Client: The target is the FIMAH domain-containing protein from Acrocarpospora corrugata: MQTVQTVKFSLWTSTDEISALIDRFKAERKLTPAAAVKLQVRSARVMVSEDKGRERDKKKIVKKLERFVEAVNDPKIVSDAQIKATLLRDANALIVENGGTPEN

The starting nanobody, numbered sequentially like the target, is: QVQLQESGGGLVQAGGSLRLSCAASGSTFSDLNFGWYRQAPGKEREFVAAIIFTGRTNYADSVKGRFTISRDNAKNTVYLQMNSLKPEDTAVYYCAVITDRYDEAPYWGQGTQVTVSS

A model of the two together, with the target as the first chain:
């Protein structure tokens, strides 16, 4: 019997990419350290939900991603329009992949 | 509610080290995110370091490489190891619970004084 492996690895990689982007933007001084912490907390909550979840967790993953999007849309956290667009694109792609509807 | 109690401040010579502790009481220490902030006389409170519930850390540029934040979930305690201290590190250091909720300010401890003499 062959191993069946699939699908969920791309989602895992995408949340790791968001975390790496936040670190890069902080290193480029486009995010303050305090803002980076707030974004990393919300990204980490998505990642933990993915680890625990098999099927029922898609709704929870979407909710956590929506919380992340709320922080990205707060100009006190992310004031640079290019950074905002980059983070929203990745977060909304993950929302759609988990059955949610993207929001601005 | 979470209660925070800082300790470990004091007077130290430049180049020296101190370790600050922050004891947290209340529910679910392991779910919380913690930070250290500091305020020098006549200056605004500034971010120093954070450790989130996963153990991931973040530092202000001015302390990176010299300070290390850590947590011990068994003891409900957060630490700030401060090495290679400089006179400009002189401040009141505050432990804080960092919220991830929109528009919420951190919960603060009462602070501990660190004085670095040259």
């Amino acid at each position: 019997m062959q191993t069946v492996q699939t699908v969920k690895f791309s989602l895992w990689t995408s949340t790791d990419e968001i975390s790496a982007l936040i670190d890069r933007f902080k290193a480029e001084r486009k995010l303050t350290p305090a803002a980076a912490v707030k974004l990393q907390v919300r990204s980490a909550r998505v990642m933990v939900s993915e680890d625990k979840g098999r099927e029922r967790d898609k709704k929870k993953i979407v909710k956590k991603l929506e919380r992340f999007v709320e922080a990205v849309n707060d100009p006190k956290i992310v004031s640079d329009a290019q950074i905002k667009a980059t983070l929203l694109r990745d977060a909304n792609a993950l929302i759609v992949e988990n059955g949610g509807t993207p929001e601005n | 509610q979470v209660q925070l109690q800082e300790s470990g401040g004091g007077l130290v010579q430049a180049g020296g080290s101190l370790r600050l502790s922050c004891a947290a009481s209340g529910s679910t220490f392991s779910d919380l995110n913690f930070g250290w902030y500091r305020q020098a006389p006549g200056k605004e409170r500034e971010f120093v370091a954070a450790i989130i519930f996963t153990g991931r850390t973040n530092y202000a540029d001015s302390v990176k490489g010299r300070f290390t934040i850590s947590r011990d979930n068994a003891k409900n305690t957060v630490y700030l190891q401060m090495n290679s201290l400089k006179p400009e590190d002189t401040a009141v250091y505050y432990c804080a619970v960092i919220t991830d909720r929109y528009d919420e300010a951190p919960y603060w401890g009462q602070g501990t004084q660190v004085t670095v003499s040259s």

Consultant: All structures and binding changes here are computed predictions, not lab measurements.

Client: Binder R56, in CDR2, touches the target's S19, D23 and Q40. Can I order R56T without worrying about losing binding?

Consultant: Yes, predicted binding improves, making this the working design. T56 gives up the D23 salt bridge and only grazes Q40, but binder N58 now hydrogen-bonds to Q40, and a like-charge pairing of binder K64 with target K26 disappears. Those shifts may outweigh the loss.

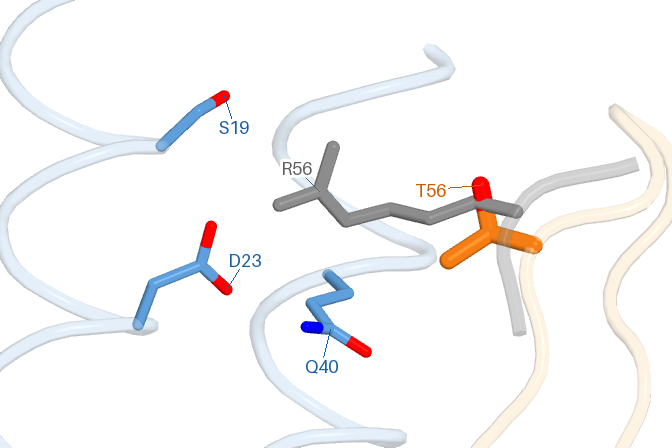
R56T near target S19, D23 and Q40, with the old side chain gray, the new orange and target residues blue. The close-ups each come from a single predicted structure, whose polar contacts are dashed; the description keeps to bonds found in a majority of the models.

Client: N33 in CDR1 rests on target V41, and F53 in CDR2 on target A44, R45 and V48. Can N33I/F53W out-bind the working design?

Consultant: No, it is predicted to fall far short, with no reliable docking. Either larger side chain might crowd the target helix.

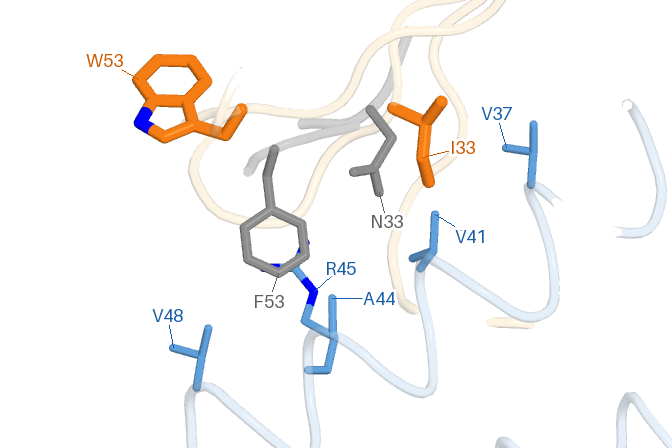
N33I/F53W overlaid on the earlier pose, near target V41, A44, R45 and V48.

Client: D100 in CDR3 touches target V41 and salt-bridges target R45. Does F53L/D100T hold on more tightly?

Consultant: Seemingly not; its predicted grip loosens. L53 keeps target A44 and V48, and T100 meets V41 and R42, but both lose R45, which may be the cost.

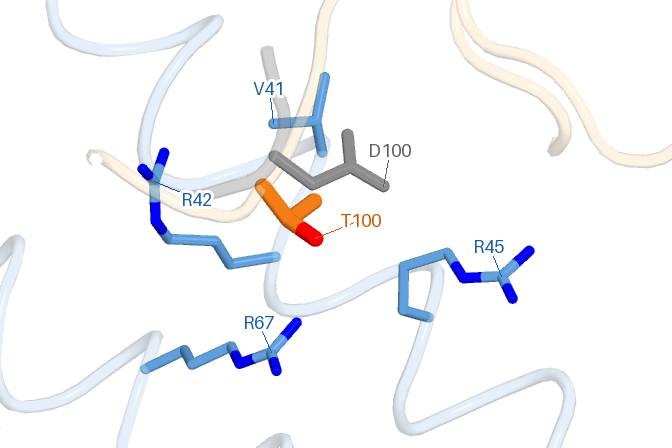
D100T near target V41, R42 and R45.

Client: N58 in CDR2 hydrogen-bonds to target K26 and Q40 and touches V37. Can I safely order N33M/N58T?

Consultant: No, binding likely drops sharply, and no dependable pose emerges. Methionine may be too long beside target V41, though N58T could also contribute.

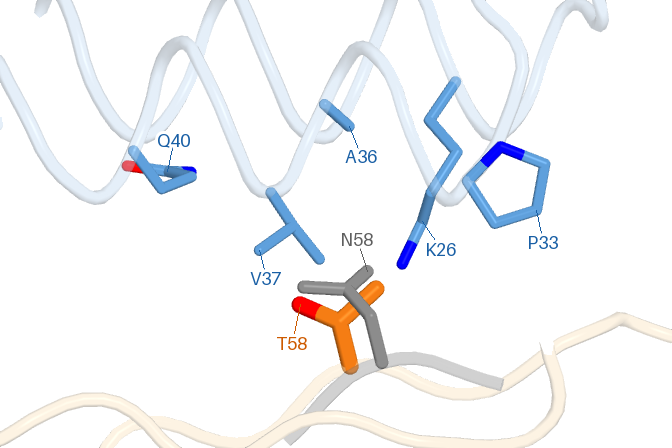
N58T near target K26, V37 and Q40.

Client: T56 grazes target Q40, and Y102 in CDR3 hydrogen-bonds to target D74. Can N33S/T56K/N58L/Y102N beat the working design?

Consultant: Yes, by a large predicted margin, and it takes over. S33 only brushes target V41, K56 salt-bridges D23, L58 covers A36 and V37, and N102 hydrogen-bonds to R42 and E70. Binder Y59 adds a backbone hydrogen bond to target K26. Matched charges and nonpolar packing plausibly help, but no single swap can take the credit.

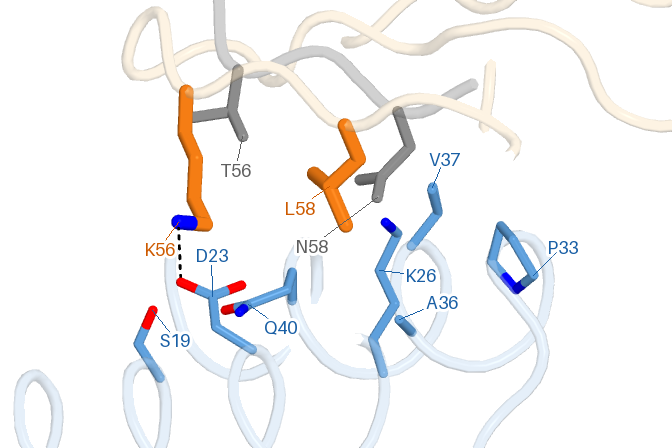
N58L and T56K near target D23, K26, A36, V37 and Q40.

Client: D100 still pairs with target R45, while P106 in CDR3 has no steady contact. Does D100E/P106S grip more tightly?

Consultant: Seemingly yes; predicted binding improves, so both swaps carry forward. E100 keeps the salt bridge and adds a backbone hydrogen bond to target R42, while binder D31 gains a salt bridge to R45. Glutamate's longer reach may help, although S106, still away from the target, could influence the loop's shape.

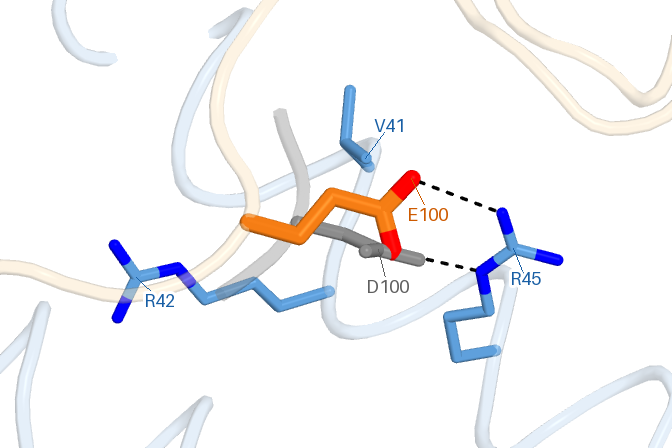
D100E near target V41, R42 and R45.

Client: A50 in CDR2 sits against target V37, and N102 bonds to target R42 and E70. Can I order A50K/N102A without losing binding?

Consultant: No, expect a large drop, with no trustworthy pose. Lysine may force a charge against valine, and alanine cannot make side-chain hydrogen bonds.

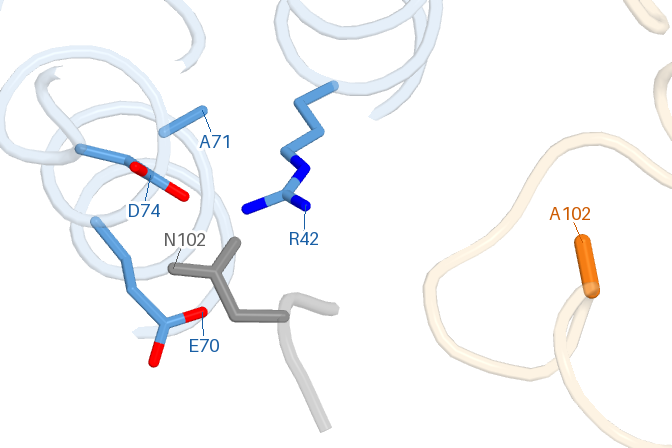
N102A overlaid on the earlier pose, near target R42 and E70.

Client: S33 only brushes target V41. Can S33R out-bind the working design?

Consultant: No, it falls far short in the prediction and finds no convincing placement. Arginine is probably too bulky here, and target R42 and R45 may repel it.

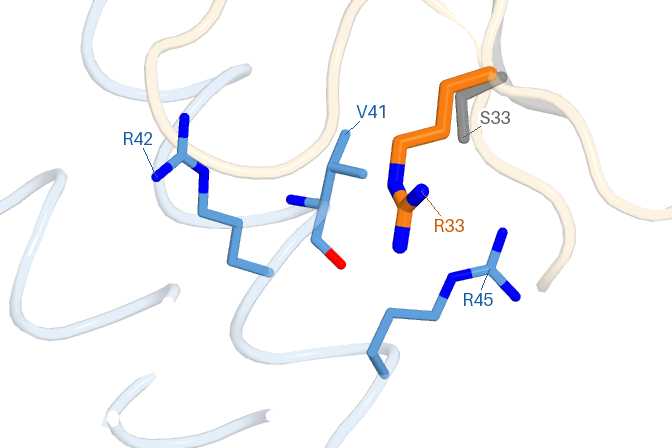
S33R overlaid on the earlier pose, near target V41, R42 and R45.

Client: T54 in CDR2 skims target A44 and V48, and K56 pairs with target D23 and touches Q40. Does T54W/K56H hold more tightly?

Consultant: Seemingly not; the modelled grip loosens greatly. W54 contacts target V48 and H56 hydrogen-bonds to D23 and Q40, but the salt bridges from binder positions 56 and 31 vanish. The new contacts apparently cannot compensate.

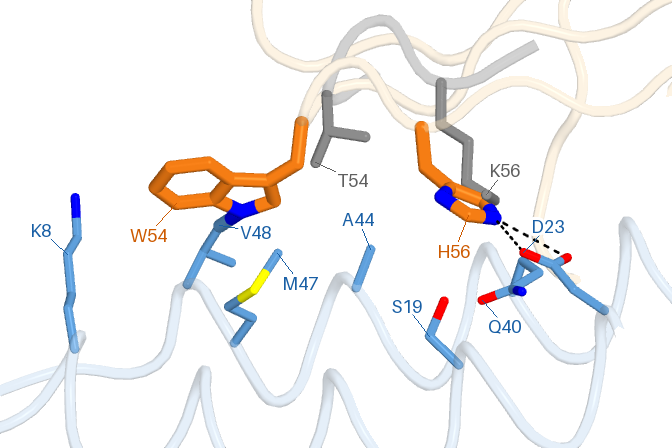
K56H and T54W near target D23, Q40, A44 and V48.

Client: L58 lies against target K26, A36 and V37. Is L58F safe to order?

Consultant: No, binding likely drops steeply. F58 touches target V37 and Q40, while binder I52 and K56 lose their packing against Q40 and Y59 loses its bond to K26. The rigid ring seems to disturb its neighbours.

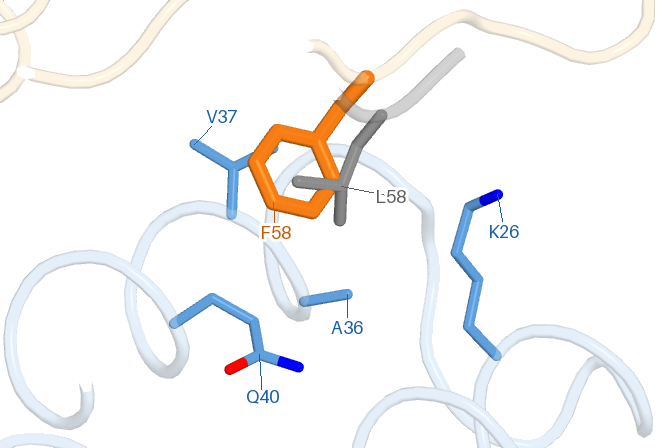
L58F near target K26, A36, V37 and Q40.

Client: A50 touches target V37, and the backbone of Y59, in CDR2, bonds to target K26. Can A50W/Y59D outdo the working design?

Consultant: No, it is predicted to fall short. W50 reaches target V37 and Q40, but D59 only grazes K26, and binder framework residue F47 loses A34 and V37. Tryptophan may wedge the surfaces apart.

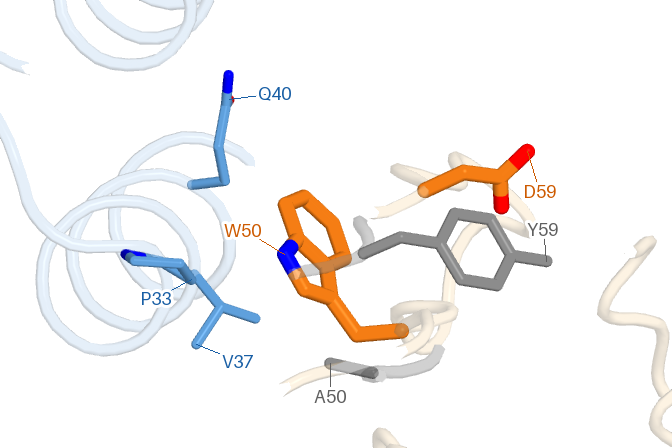
A50W/Y59D near target P33, V37 and Q40.

Client: K56 meets target D23 and Q40. Does K56R hold on more tightly?

Consultant: Seemingly not; its computed grip weakens. R56 keeps the salt bridge and hydrogen-bonds to target S19 and Q40, yet binder L58 loses target K26. As at the start, arginine may suit the neighbouring residues poorly despite its own bonds.

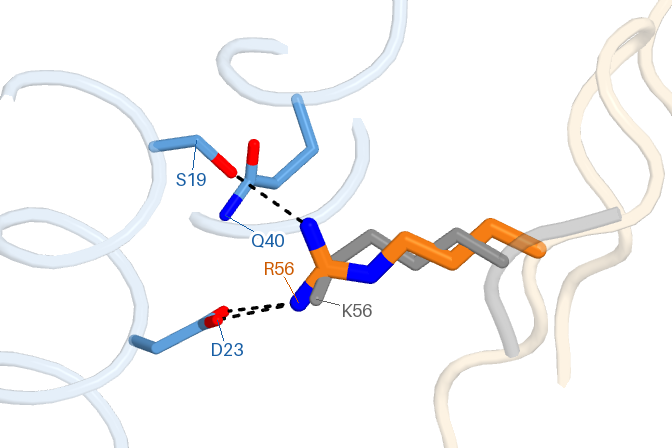
K56R near target S19, D23 and Q40.

Client: R101 in CDR3 lies against the like-charged target R67, while S33, Y59 and N102 meet target V41, K26 and R42/E70 respectively. Can I order S33G/Y59S/R101G/N102L without losing binding?

Consultant: No, binding likely drops. G33 loses contact, S59 keeps the backbone bond, G101 and its neighbours bond to target K38, and L102 moves to A71, D74 and I77. Losing the bonds to R42 and E70 may outweigh relieving the repulsion.

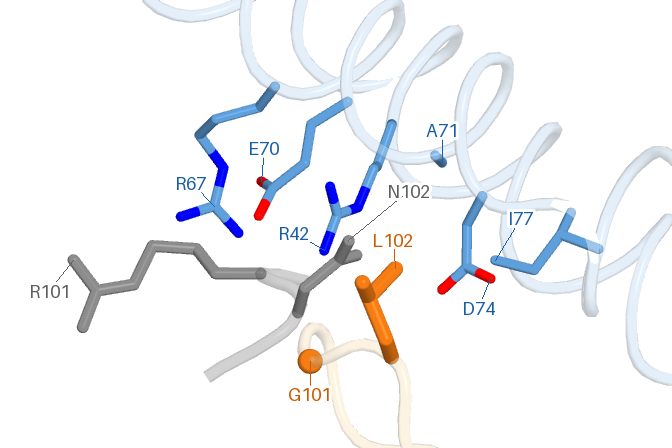
N102L and R101G near target R42, R67, E70, A71, D74 and I77.

Client: D31 in CDR1 has a salt bridge and a backbone hydrogen bond to target R45. Can D31N out-bind the working design?

Consultant: No, it falls short in the prediction. N31 still hydrogen-bonds to R45 but is neutral. With shape nearly unchanged, the charge appears to matter.

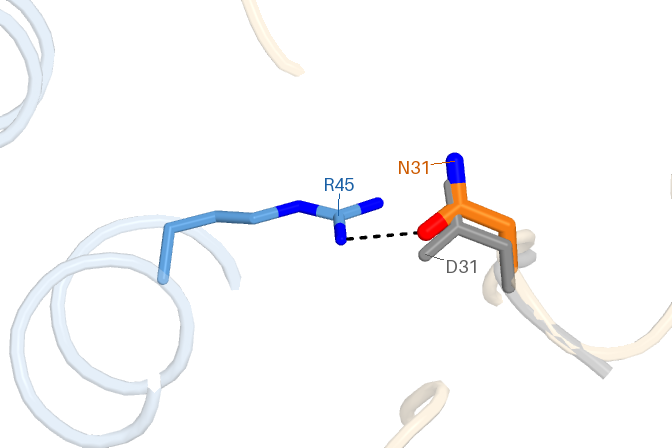
D31N beside target R45.

Client: Back at S33, which skims target V41, does S33L grip more tightly?

Consultant: Seemingly not; predicted binding weakens drastically, leaving no credible pose. Leucine is uncharged, so size is the likelier problem, consistent with the candidates carrying isoleucine, methionine or arginine here.

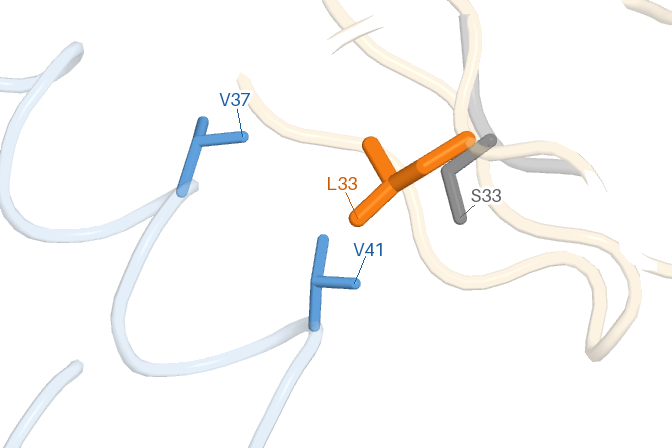
S33L overlaid on the earlier pose, near target V37 and V41.

Client: F53 covers target A44, R45 and V48, and N102 bonds to target R42 and E70. Can I safely order F53L/N102L?

Consultant: No, binding is expected to drop. L53 keeps all three partners, but L102 touches E70 without hydrogen bonds, and binder D31 loses its salt bridge. The missing polar contacts may be responsible.

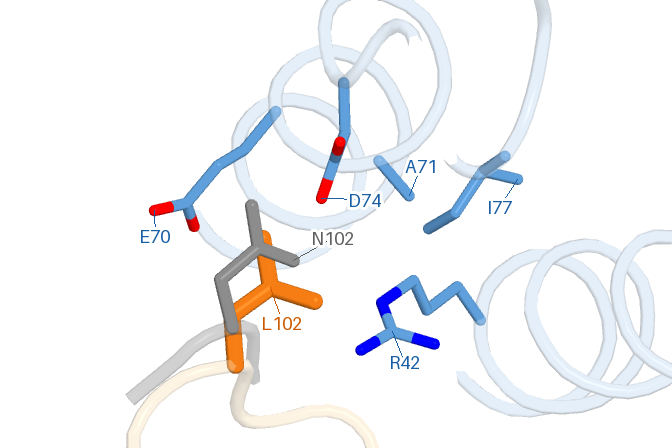
N102L near target R42 and E70.

Client: Y59 bonds to target K26 through its backbone. Can Y59L beat the working design?

Consultant: No, its predicted binding is weaker. The backbone bond survives, so the contacts don't explain the loss.

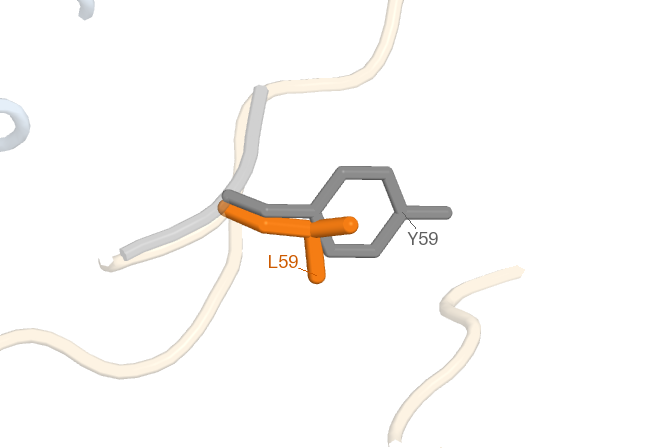
Y59L, with no target residue close enough to draw.

Client: A50, F53, K56 and R101 meet target V37, the A44/R45/V48 patch, D23 and R67 respectively. Does A50W/F53Y/K56T/R101N hold more tightly?

Consultant: Seemingly not; the predicted grip is far looser, with no reliable docking. Bulk at 50 and the loss of lysine's charge are suspects, but the four swaps cannot be separated.

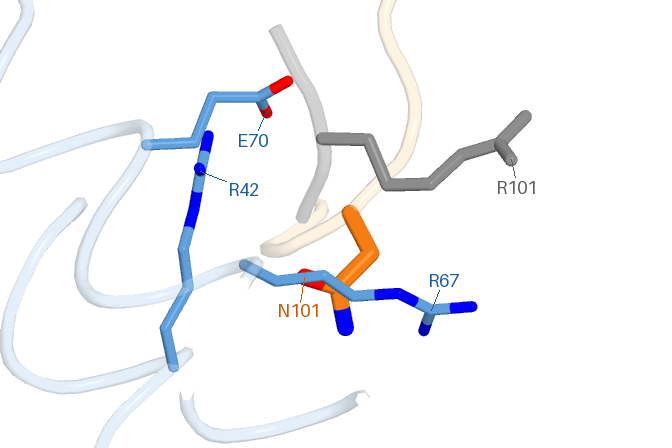
R101N overlaid on the earlier pose, near target R42, R67 and E70.

Client: Which design comes out best?

Consultant: The one carrying N33S/R56K/N58L/D100E/Y102N/P106S, with a confidently modelled interface and far better predicted binding than the start: QVQLQESGGGLVQAGGSLRLSCAASGSTFSDLSFGWYRQAPGKEREFVAAIIFTGKTLYADSVKGRFTISRDNAKNTVYLQMNSLKPEDTAVYYCAVITERNDEASYWGQGTQVTVSS

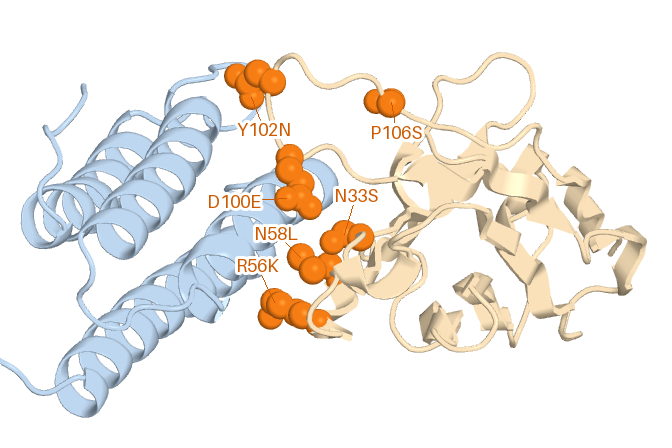
The final complex, target pale blue and binder pale orange, with side chains that differ from the start as orange spheres.

Client: What does this target want from a binder?

Consultant: The predictions favor nonpolar cover for the target helix running from P33 to V48, supplied by binder F47, A50, I52, F53, L58 and I98. Around that they favor complementary charges: binder D31 and E100 for target R45, K56 for target D23, and D61 for target R29. Polar N102 suits target R42 and E70, and tyrosine is preferred at 59 for unclear reasons.

They disfavor large side chains at binder position 33, phenylalanine at 58, arginine in place of K56, and neutralizing D31. Enlarging A50 or making 102 nonpolar also looks unfavorable, though those swaps only appear alongside others.